# Nanobody design review: a plasmid stabilization protein

The target is a plasmid stabilization protein from the PVC group of bacteria. Its binding site spans a helical face and a neighboring strand, mixing hydrophobic side chains with several acidic ones.

Target sequence: MKRAVFHPEASREYLDAIEYHAAIRVELGERFDSEIQRLVDEISRDPQRFLRIHPPVQRALSPEFPYSVVYLDQPDRVWIVAVMHAKRRPGYWKKRVG

Starting nanobody: QVQLVESGGGLVQAGGSLRLSCAASERSVFIKEMGWFRQAPGKEREFVAAINIKDGSTDYADSVKGRFTISRDNNKNTISLQMNSLKPEDTAVYYCAARLIPWYSLRRGEAVHWGQGTQVTVSS

Co-folded model of the target and the binder:
């Protein structure tokens, strides 16, 4: 199981999204948090499992929220590039990977 | 945004006791871990103690085990550090710390929100 490491902007997106959902209802924020944790843990467990959207970059899609976790599988870690809302402009995260 | 306010610092004689408190500025179920670090003059900031907000489990630096006890109150927005059998080497600025990112570690100081610090001075 690889260690997950977040790009600073991905950390901000994660926390902002939790706050957004919690402002609607605290329980919704908790569900969102649990779902992102589930996705990141699945990525760490099997980094090659999910769709390549811009090789070598991959995406794990949530079936419960309009969000994806965008990541790069690296030798010692999984690099979490974005916690991306479905309505964001495709590829806005590309500057985070070089 | 999480803001942390420490209180309870002061001057105490060796062998004495002191209780530090730290309050988060807002109630948040999304803080994962809270705890304490300390920094003596000319030294690096070092881990003291942590408590997991959800399950209450605790972690202590070896240098303070058996003397210090970290706890969280019923509303979970405030933690305390009971410091017993204080020694001159416990003299430091004590910083409250909070971790919001699940995959990181408070003990390692990763992605931590810091308080302003409170001075503890232990005289002989």
């Amino acid at each position: 199981m690889k260690r997950a490491v977040f790009h600073p902007e991905a950390s901000r997106e994660y926390l902002d999204a939790i706050e957004y959902h919690a402002a609607i209802r605290v329980e919704l924020g908790e569900r969102f948090d649990s779902e992102i944790q589930r996705l990141v843990d699945e990525i760490s467990r099997d980094p090659q499992r999910f769709l390549r959207i811009h090789p070598p970059v991959q995406r794990a899609l949530s079936p419960e929220f309009p969000y994806s976790v965008v990541y790069l599988d690296q030798p010692d870690r999984v690099w979490i590039v974005a916690v991306m809302h479905a309505k964001r402009r495709p590829g806005y995260w590309k500057k985070r990977v070089g | 945004q999480v803001q942390l306010v420490e209180s309870g610092g002061g001057l105490v004689q060796a062998g004495g006791s002191l209780r530090l408190s730290c309050a988060a500025s807002e109630r948040s179920v999304f803080i994962k871990e809270m705890g304490w670090f300390r920094q003596a003059p000319g030294k690096e900031r070092e881990f003291v103690a942590a408590i997991n907000i959800k399950d209450g489990s605790t972690d202590y630096a070896d240098s303070v085990k058996g003397r210090f006890t970290i706890s969280r109150d019923n509303n979970k927005n405030t933690i305390s550090l009971q410091m017993n059998s204080l020694k001159p080497e416990d003299t430091a600025v004590y910083y409250c710390a909070a971790r919001l990112i699940p995959w990181y570690s408070l003990r390692r100081g990763e992605a931590v929100h810091w308080g302003q610090g409170t001075q503890v001075t232990v005289s002989s």

All structures and effects on binding described here come from computation rather than experiment. Residues are numbered sequentially along each chain, not by an antibody scheme, and every edit is to the nanobody.

In the starting CDR1, V29 rests against target E30, F30 sits among target I18, A22, G29 and E30, and K32 forms a salt bridge with target D33. In CDR3, L100 meets target L15, I101 covers target Y14 and L15, and P102 lies against target Y14 and Q37. Binder W103 contacts target A4, F6, Y14, I36, Q37 and V40 and hydrogen-bonds to D41, while binder Y104 hydrogen-bonds to the backbone of target F6. Each design is made from the baseline, the best design so far, and compared with it.

## The CDR1 and CDR3 footprint

The first design combines V29D, P102R and W103N, and is predicted to be severely damaging. It has no reliable modelled pose. The edits put charged or small polar groups where valine, proline and tryptophan lie against the target, so lost hydrophobic burial is a plausible cause, though no single edit can be blamed.

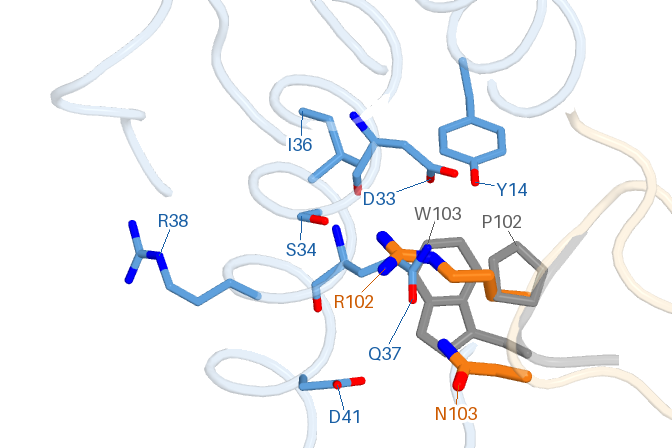
W103N and P102R, overlaid on the earlier pose, near target Y14, Q37 and D41, with old side chains gray, new ones orange and target residues blue. In every panel, a dashed line is a polar contact in that particular model; the description keeps to bonds found in a majority of the models.

Together, V29Y, K32E and I101T are predicted to be highly damaging. The nanobody cannot be placed with confidence, so any explanation rests on the old contacts. K32E would turn the salt bridge with target D33 into a meeting of like charges, I101T would bring a hydroxyl to target Y14 and L15, and V29Y would add bulk beside target E30.

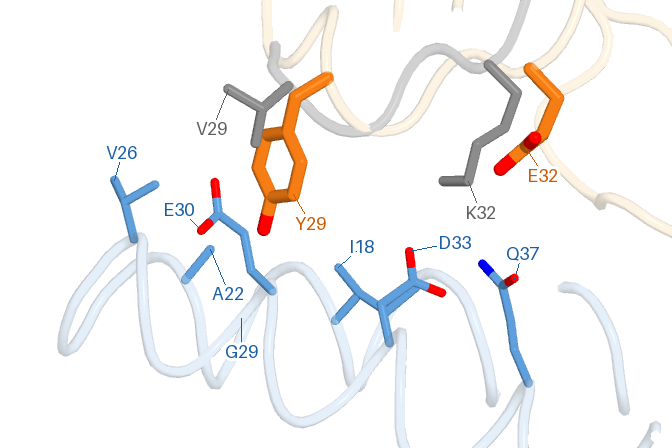
V29Y and K32E, shown with target V26, E30 and D33.

The combination of K54R, P102A and V112H is predicted to be advantageous. Binder H112 reaches target L15, whereas the valine has no steady partner. A102 gives up the proline's contacts with target Y14 and Q37, and position 54 in CDR2 makes no lasting contact as either residue.

The interface also shifts elsewhere. Binder R27 gains a salt bridge with target E19 and a contact with A22. Binder Y104 now leans on target F6 and loses its bond to that residue's backbone, while W103 loses target Y14 and the hydrogen bond to D41. The gains appear to outweigh the losses, but the credit cannot be divided among the edits. All three enter the baseline.

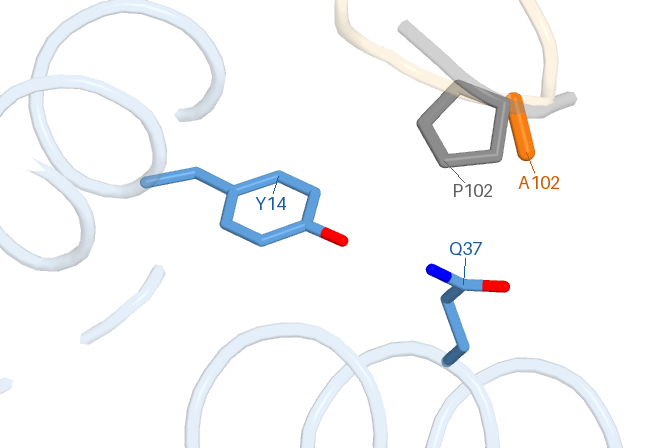
P102A, shown with target Y14 and Q37.

## Aromatic contacts with the strand and helices

Y104F, on its own, is predicted to be advantageous. In the baseline, the tyrosine lies against target F6 and hydrogen-bonds to target S11. Phenylalanine cannot make that bond, but its ring contacts both residues. This suggests that the ring is the useful part, and that the hydroxyl does not repay the cost of removing it from water. F104 is carried forward.

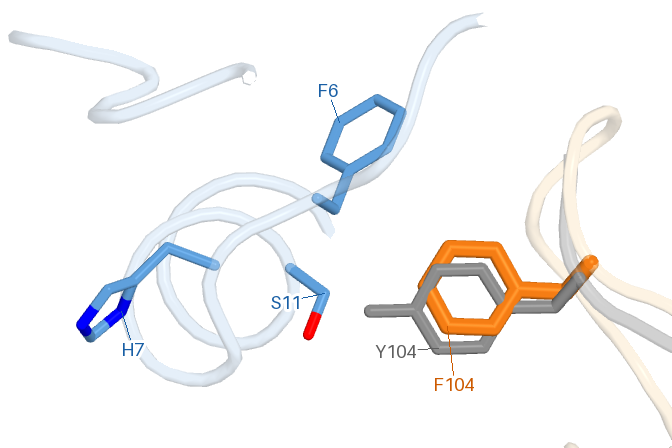
Y104F beside target F6, H7 and S11.

The single edit F30S is predicted to be severely damaging. No dependable pose emerges. Serine is small and polar, and probably cannot cover the helical surface that phenylalanine occupies between target I18, A22, G29 and E30.

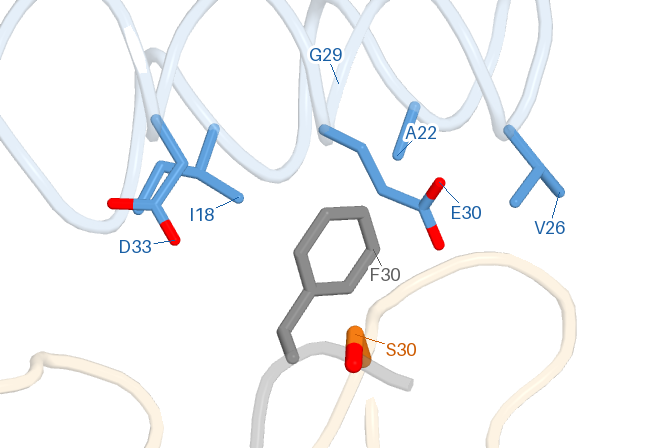
F30S among target I18, A22, G29 and E30.

A design carrying F30Y, K32N and I101S is predicted to be very damaging, and its placement on the target is uncertain. In the baseline, I101 now contacts target F6, S11, Y14 and L15, a largely hydrophobic patch that serine is unlikely to fill. K32N removes the charge that pairs with target D33, and F30Y adds a hydroxyl to a closely surrounded ring. Any of these could contribute.

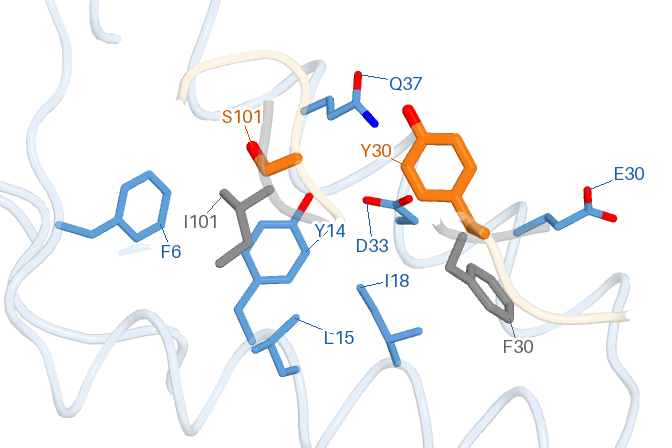
F30Y and I101S, overlaid on the earlier pose, with target F6, Y14, L15, I18 and E30.

W103R alone is predicted to be highly damaging. The baseline tryptophan bridges target A4 and F6 on the strand and Q37 and V40 on a helix, whereas arginine yields no trustworthy pose. Target D41 is nearby, but a possible charge pair seems a poor substitute for a broad, rigid ring on this mostly nonpolar surface.

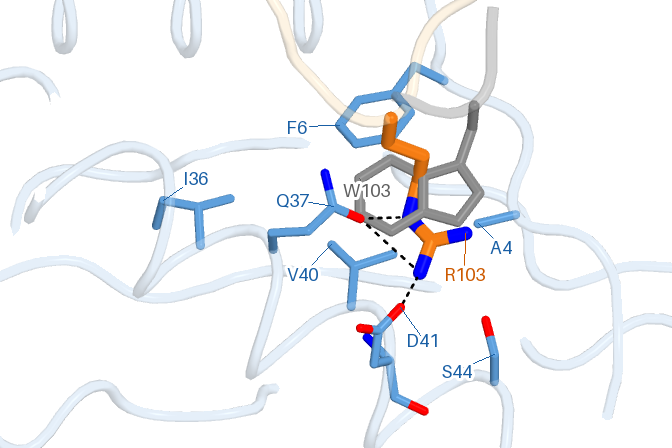
W103R with target A4, F6, Q37, V40 and D41.

## The helical face around target L15 and A22

R27Y, L100M and I101L are jointly predicted to be damaging. Binder Y27 keeps the contact with target A22 but cannot form the salt bridge with E19. M100 still meets target L15, and L101 retains target S11, Y14 and L15 while losing F6. Binder V29 also loses target E30. The missing charge pair and the different branching of leucine are both reasonable explanations.

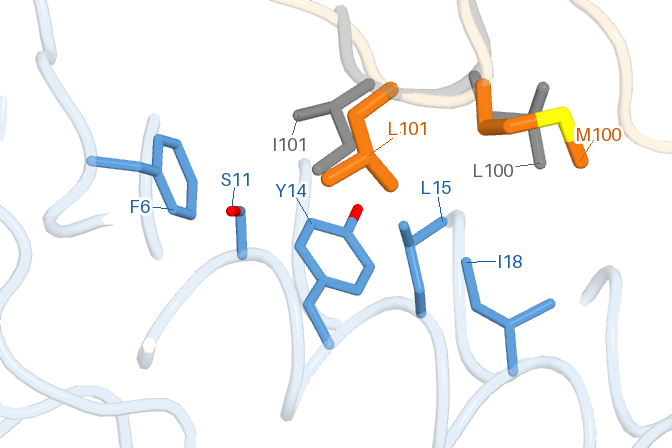
I101L and L100M near target F6, S11, Y14 and L15.

Combining R27P, I101P and W103Y is predicted to be severely damaging. The complex has no well-defined arrangement. Proline constrains the backbone and could reshape both loops, besides removing the charge facing target E19 and the isoleucine covering target Y14 and L15. Tyrosine also offers less ring surface than tryptophan between the target's strand and helix.

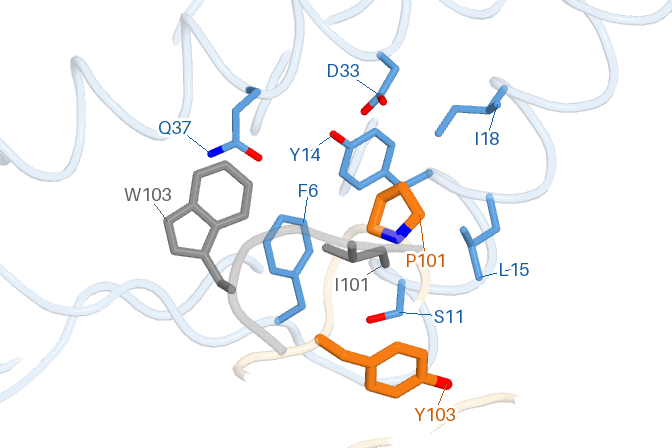
I101P and W103Y with target F6, Y14, L15 and Q37.

The set V29I, F30Y and L100A is predicted to be strongly damaging. Binder I29 keeps target E30 and adds V26, but A100 only grazes target L15 and D33. Binder Y30 holds target I18 and A22 and picks up E19, while leaving G29 and E30. Binder R27 loses both target E19 and A22. The longer ring may displace the arginine, although the shortened side chain at position 100 could matter as well.

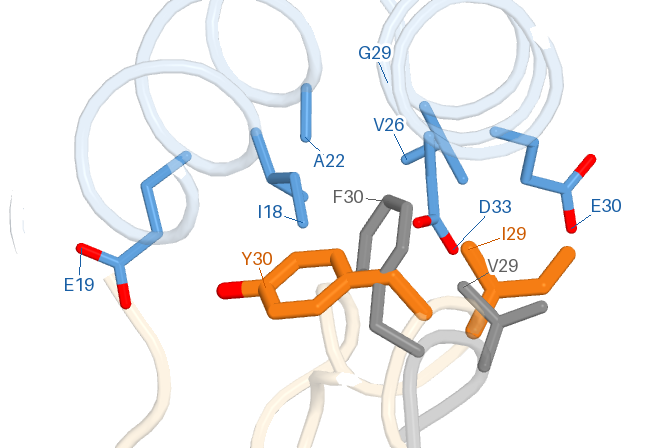
F30Y and V29I with target I18, E19, A22, V26 and E30.

By itself, I101T is predicted to be highly damaging. Threonine stays against target Y14 and L15 but no longer reaches F6 or S11. Binder W103 regains target Y14, and binder R108 comes close to target R3, a potentially repulsive pairing. Position 101 appears to need the length and nonpolar shape of isoleucine, a reading consistent with the designs containing serine, proline or leucine there.

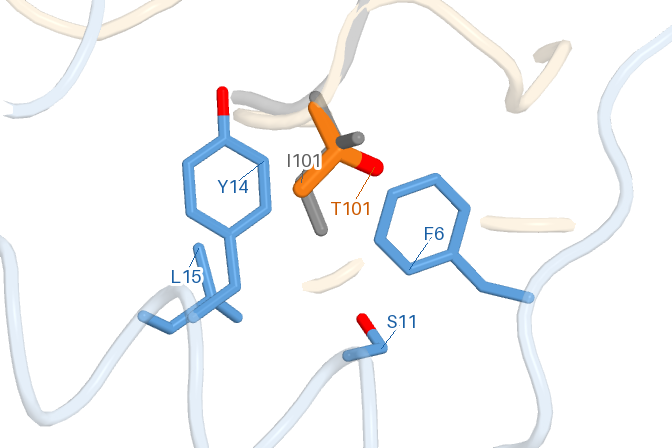
I101T beside target F6, S11, Y14 and L15.

With V29I, N52S and H112D, the effect is predicted to be damaging. Binder I29 still meets target E30, D112 still meets target L15, and position 52 has no steady partner before or after, so the contacts do not explain the result. Adding a carboxylate beside a leucine on an acidic face may be costly, but that edit is not isolated.

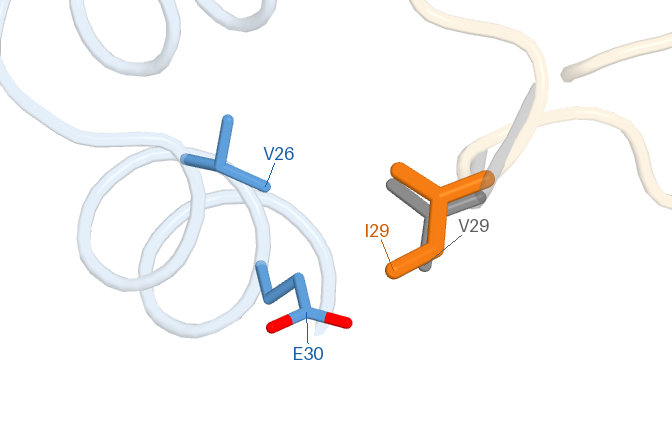
V29I next to target V26 and E30.

## The strand edge and the patch around target E19

F104L is predicted to be damaging. Phenylalanine contacts target F6 and S11, whereas leucine loses F6 and only brushes S11. Hydrophobic character alone seems insufficient here, and the reach and flat face of a ring probably matter.

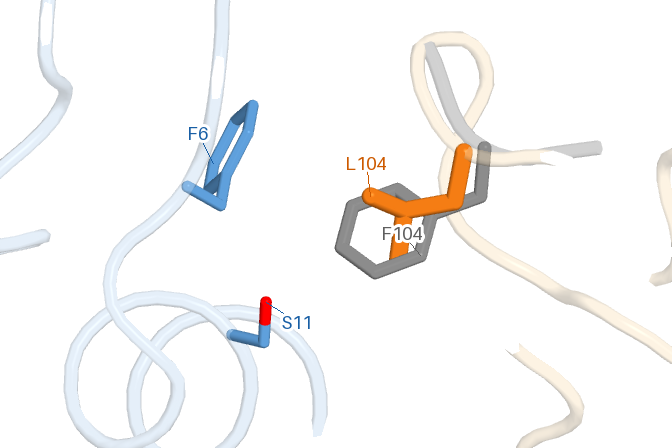
F104L with target F6 and S11.

Made together, F30Y, W103L and H112W are predicted to be very damaging. No convincing pose is found. Leucine would cover less of the surface from target A4 and F6 to Q37 and V40, while the other edits enlarge the side chains facing target I18 and L15. Their separate effects are unknown.

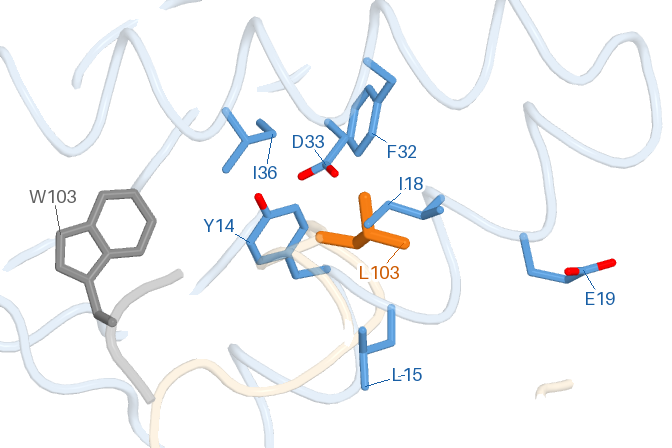
W103L, overlaid on the earlier pose, with target Y14, L15, I18, D33 and I36.

The edit R27K is predicted to be damaging. Lysine preserves the salt bridge with target E19 but loses the contact with target A22. Charge therefore appears to be only part of the contribution from arginine, whose longer side chain and flat guanidinium group can also lie along the helix.

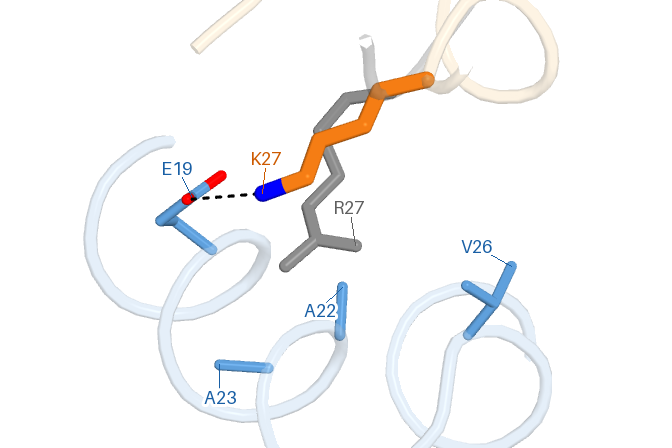
R27K near target E19, A22, A23 and V26.

F104V is predicted to be severely damaging. Valine loses target F6 and S11 and finds no steady replacement. The trend from phenylalanine through leucine to valine suggests that the penalty grows as the side chain becomes too short to reach the target.

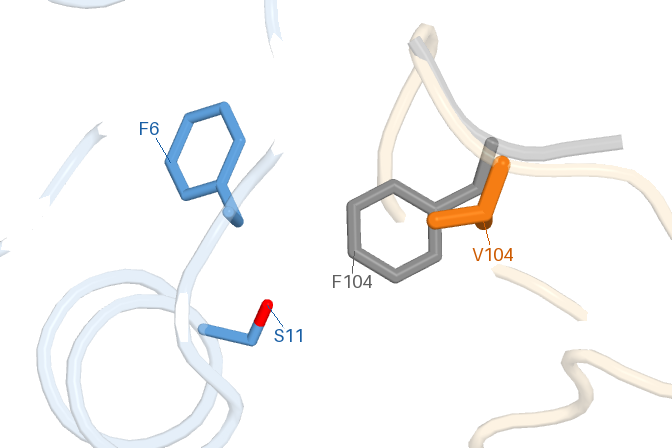
F104V with target F6 and S11.

For F30W, the effect is predicted to be strongly damaging. Tryptophan keeps target I18 and A22 but loses G29 and E30, and binder R27 parts from target E19 and A22. The same losses appear in the F30Y design that retains a pose. Taken with F30S, this points to a space that suits phenylalanine closely, with larger rings disturbing the neighboring arginine.

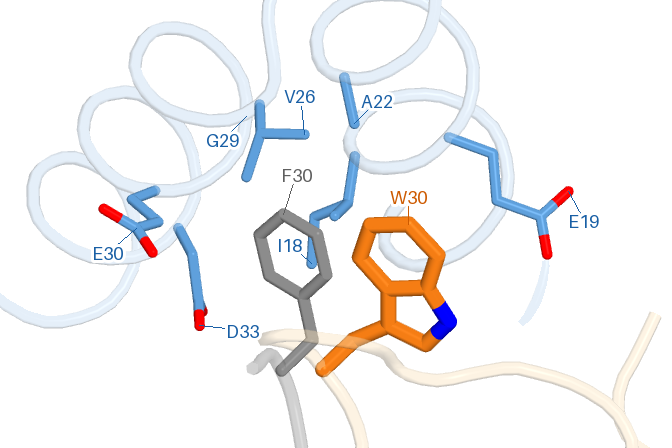
F30W among target I18, E19, A22, G29 and E30.

## The whole interface

The best design overall carries K54R, P102A, Y104F and V112H. It is predicted to bind far better than the starting nanobody, and its interface is modelled with confidence.

Final nanobody: QVQLVESGGGLVQAGGSLRLSCAASERSVFIKEMGWFRQAPGKEREFVAAINIRDGSTDYADSVKGRFTISRDNNKNTISLQMNSLKPEDTAVYYCAARLIAWFSLRRGEAHHWGQGTQVTVSS

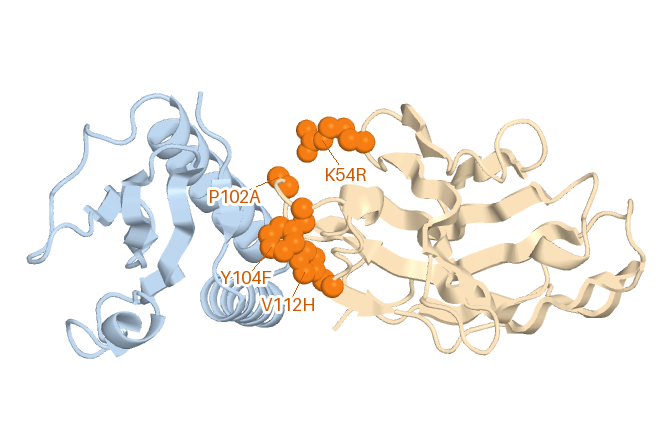
The final complex, with the target pale blue, the binder pale orange and side chains that differ from the start as orange spheres.

In CDR3, the predictions favor a hydrophobic cluster around target F6. It consists of isoleucine at 101, which also covers target S11, Y14 and L15; tryptophan at 103, spanning strand and helix; and phenylalanine at 104. Binder L100 and H112 add cover over target L15, though neither is tested alone, and the individual value of R54 and A102 is also unresolved.

In CDR1, they favor phenylalanine at 30 between target I18, A22, G29 and E30, and arginine at 27 against target E19 and A22. Binder V29 meets target E30 and K32 pairs with target D33, but the evidence for these two comes only from combined edits.

The predictions argue against small or polar residues at binder positions 30 and 101, larger rings at 30, aliphatic residues at 104 and replacement of W103. More tentatively, they disfavor new acidic side chains facing this already acidic surface. Even conservative swaps such as R27K and F30W carry a predicted cost, so shape deserves as much attention as chemical class.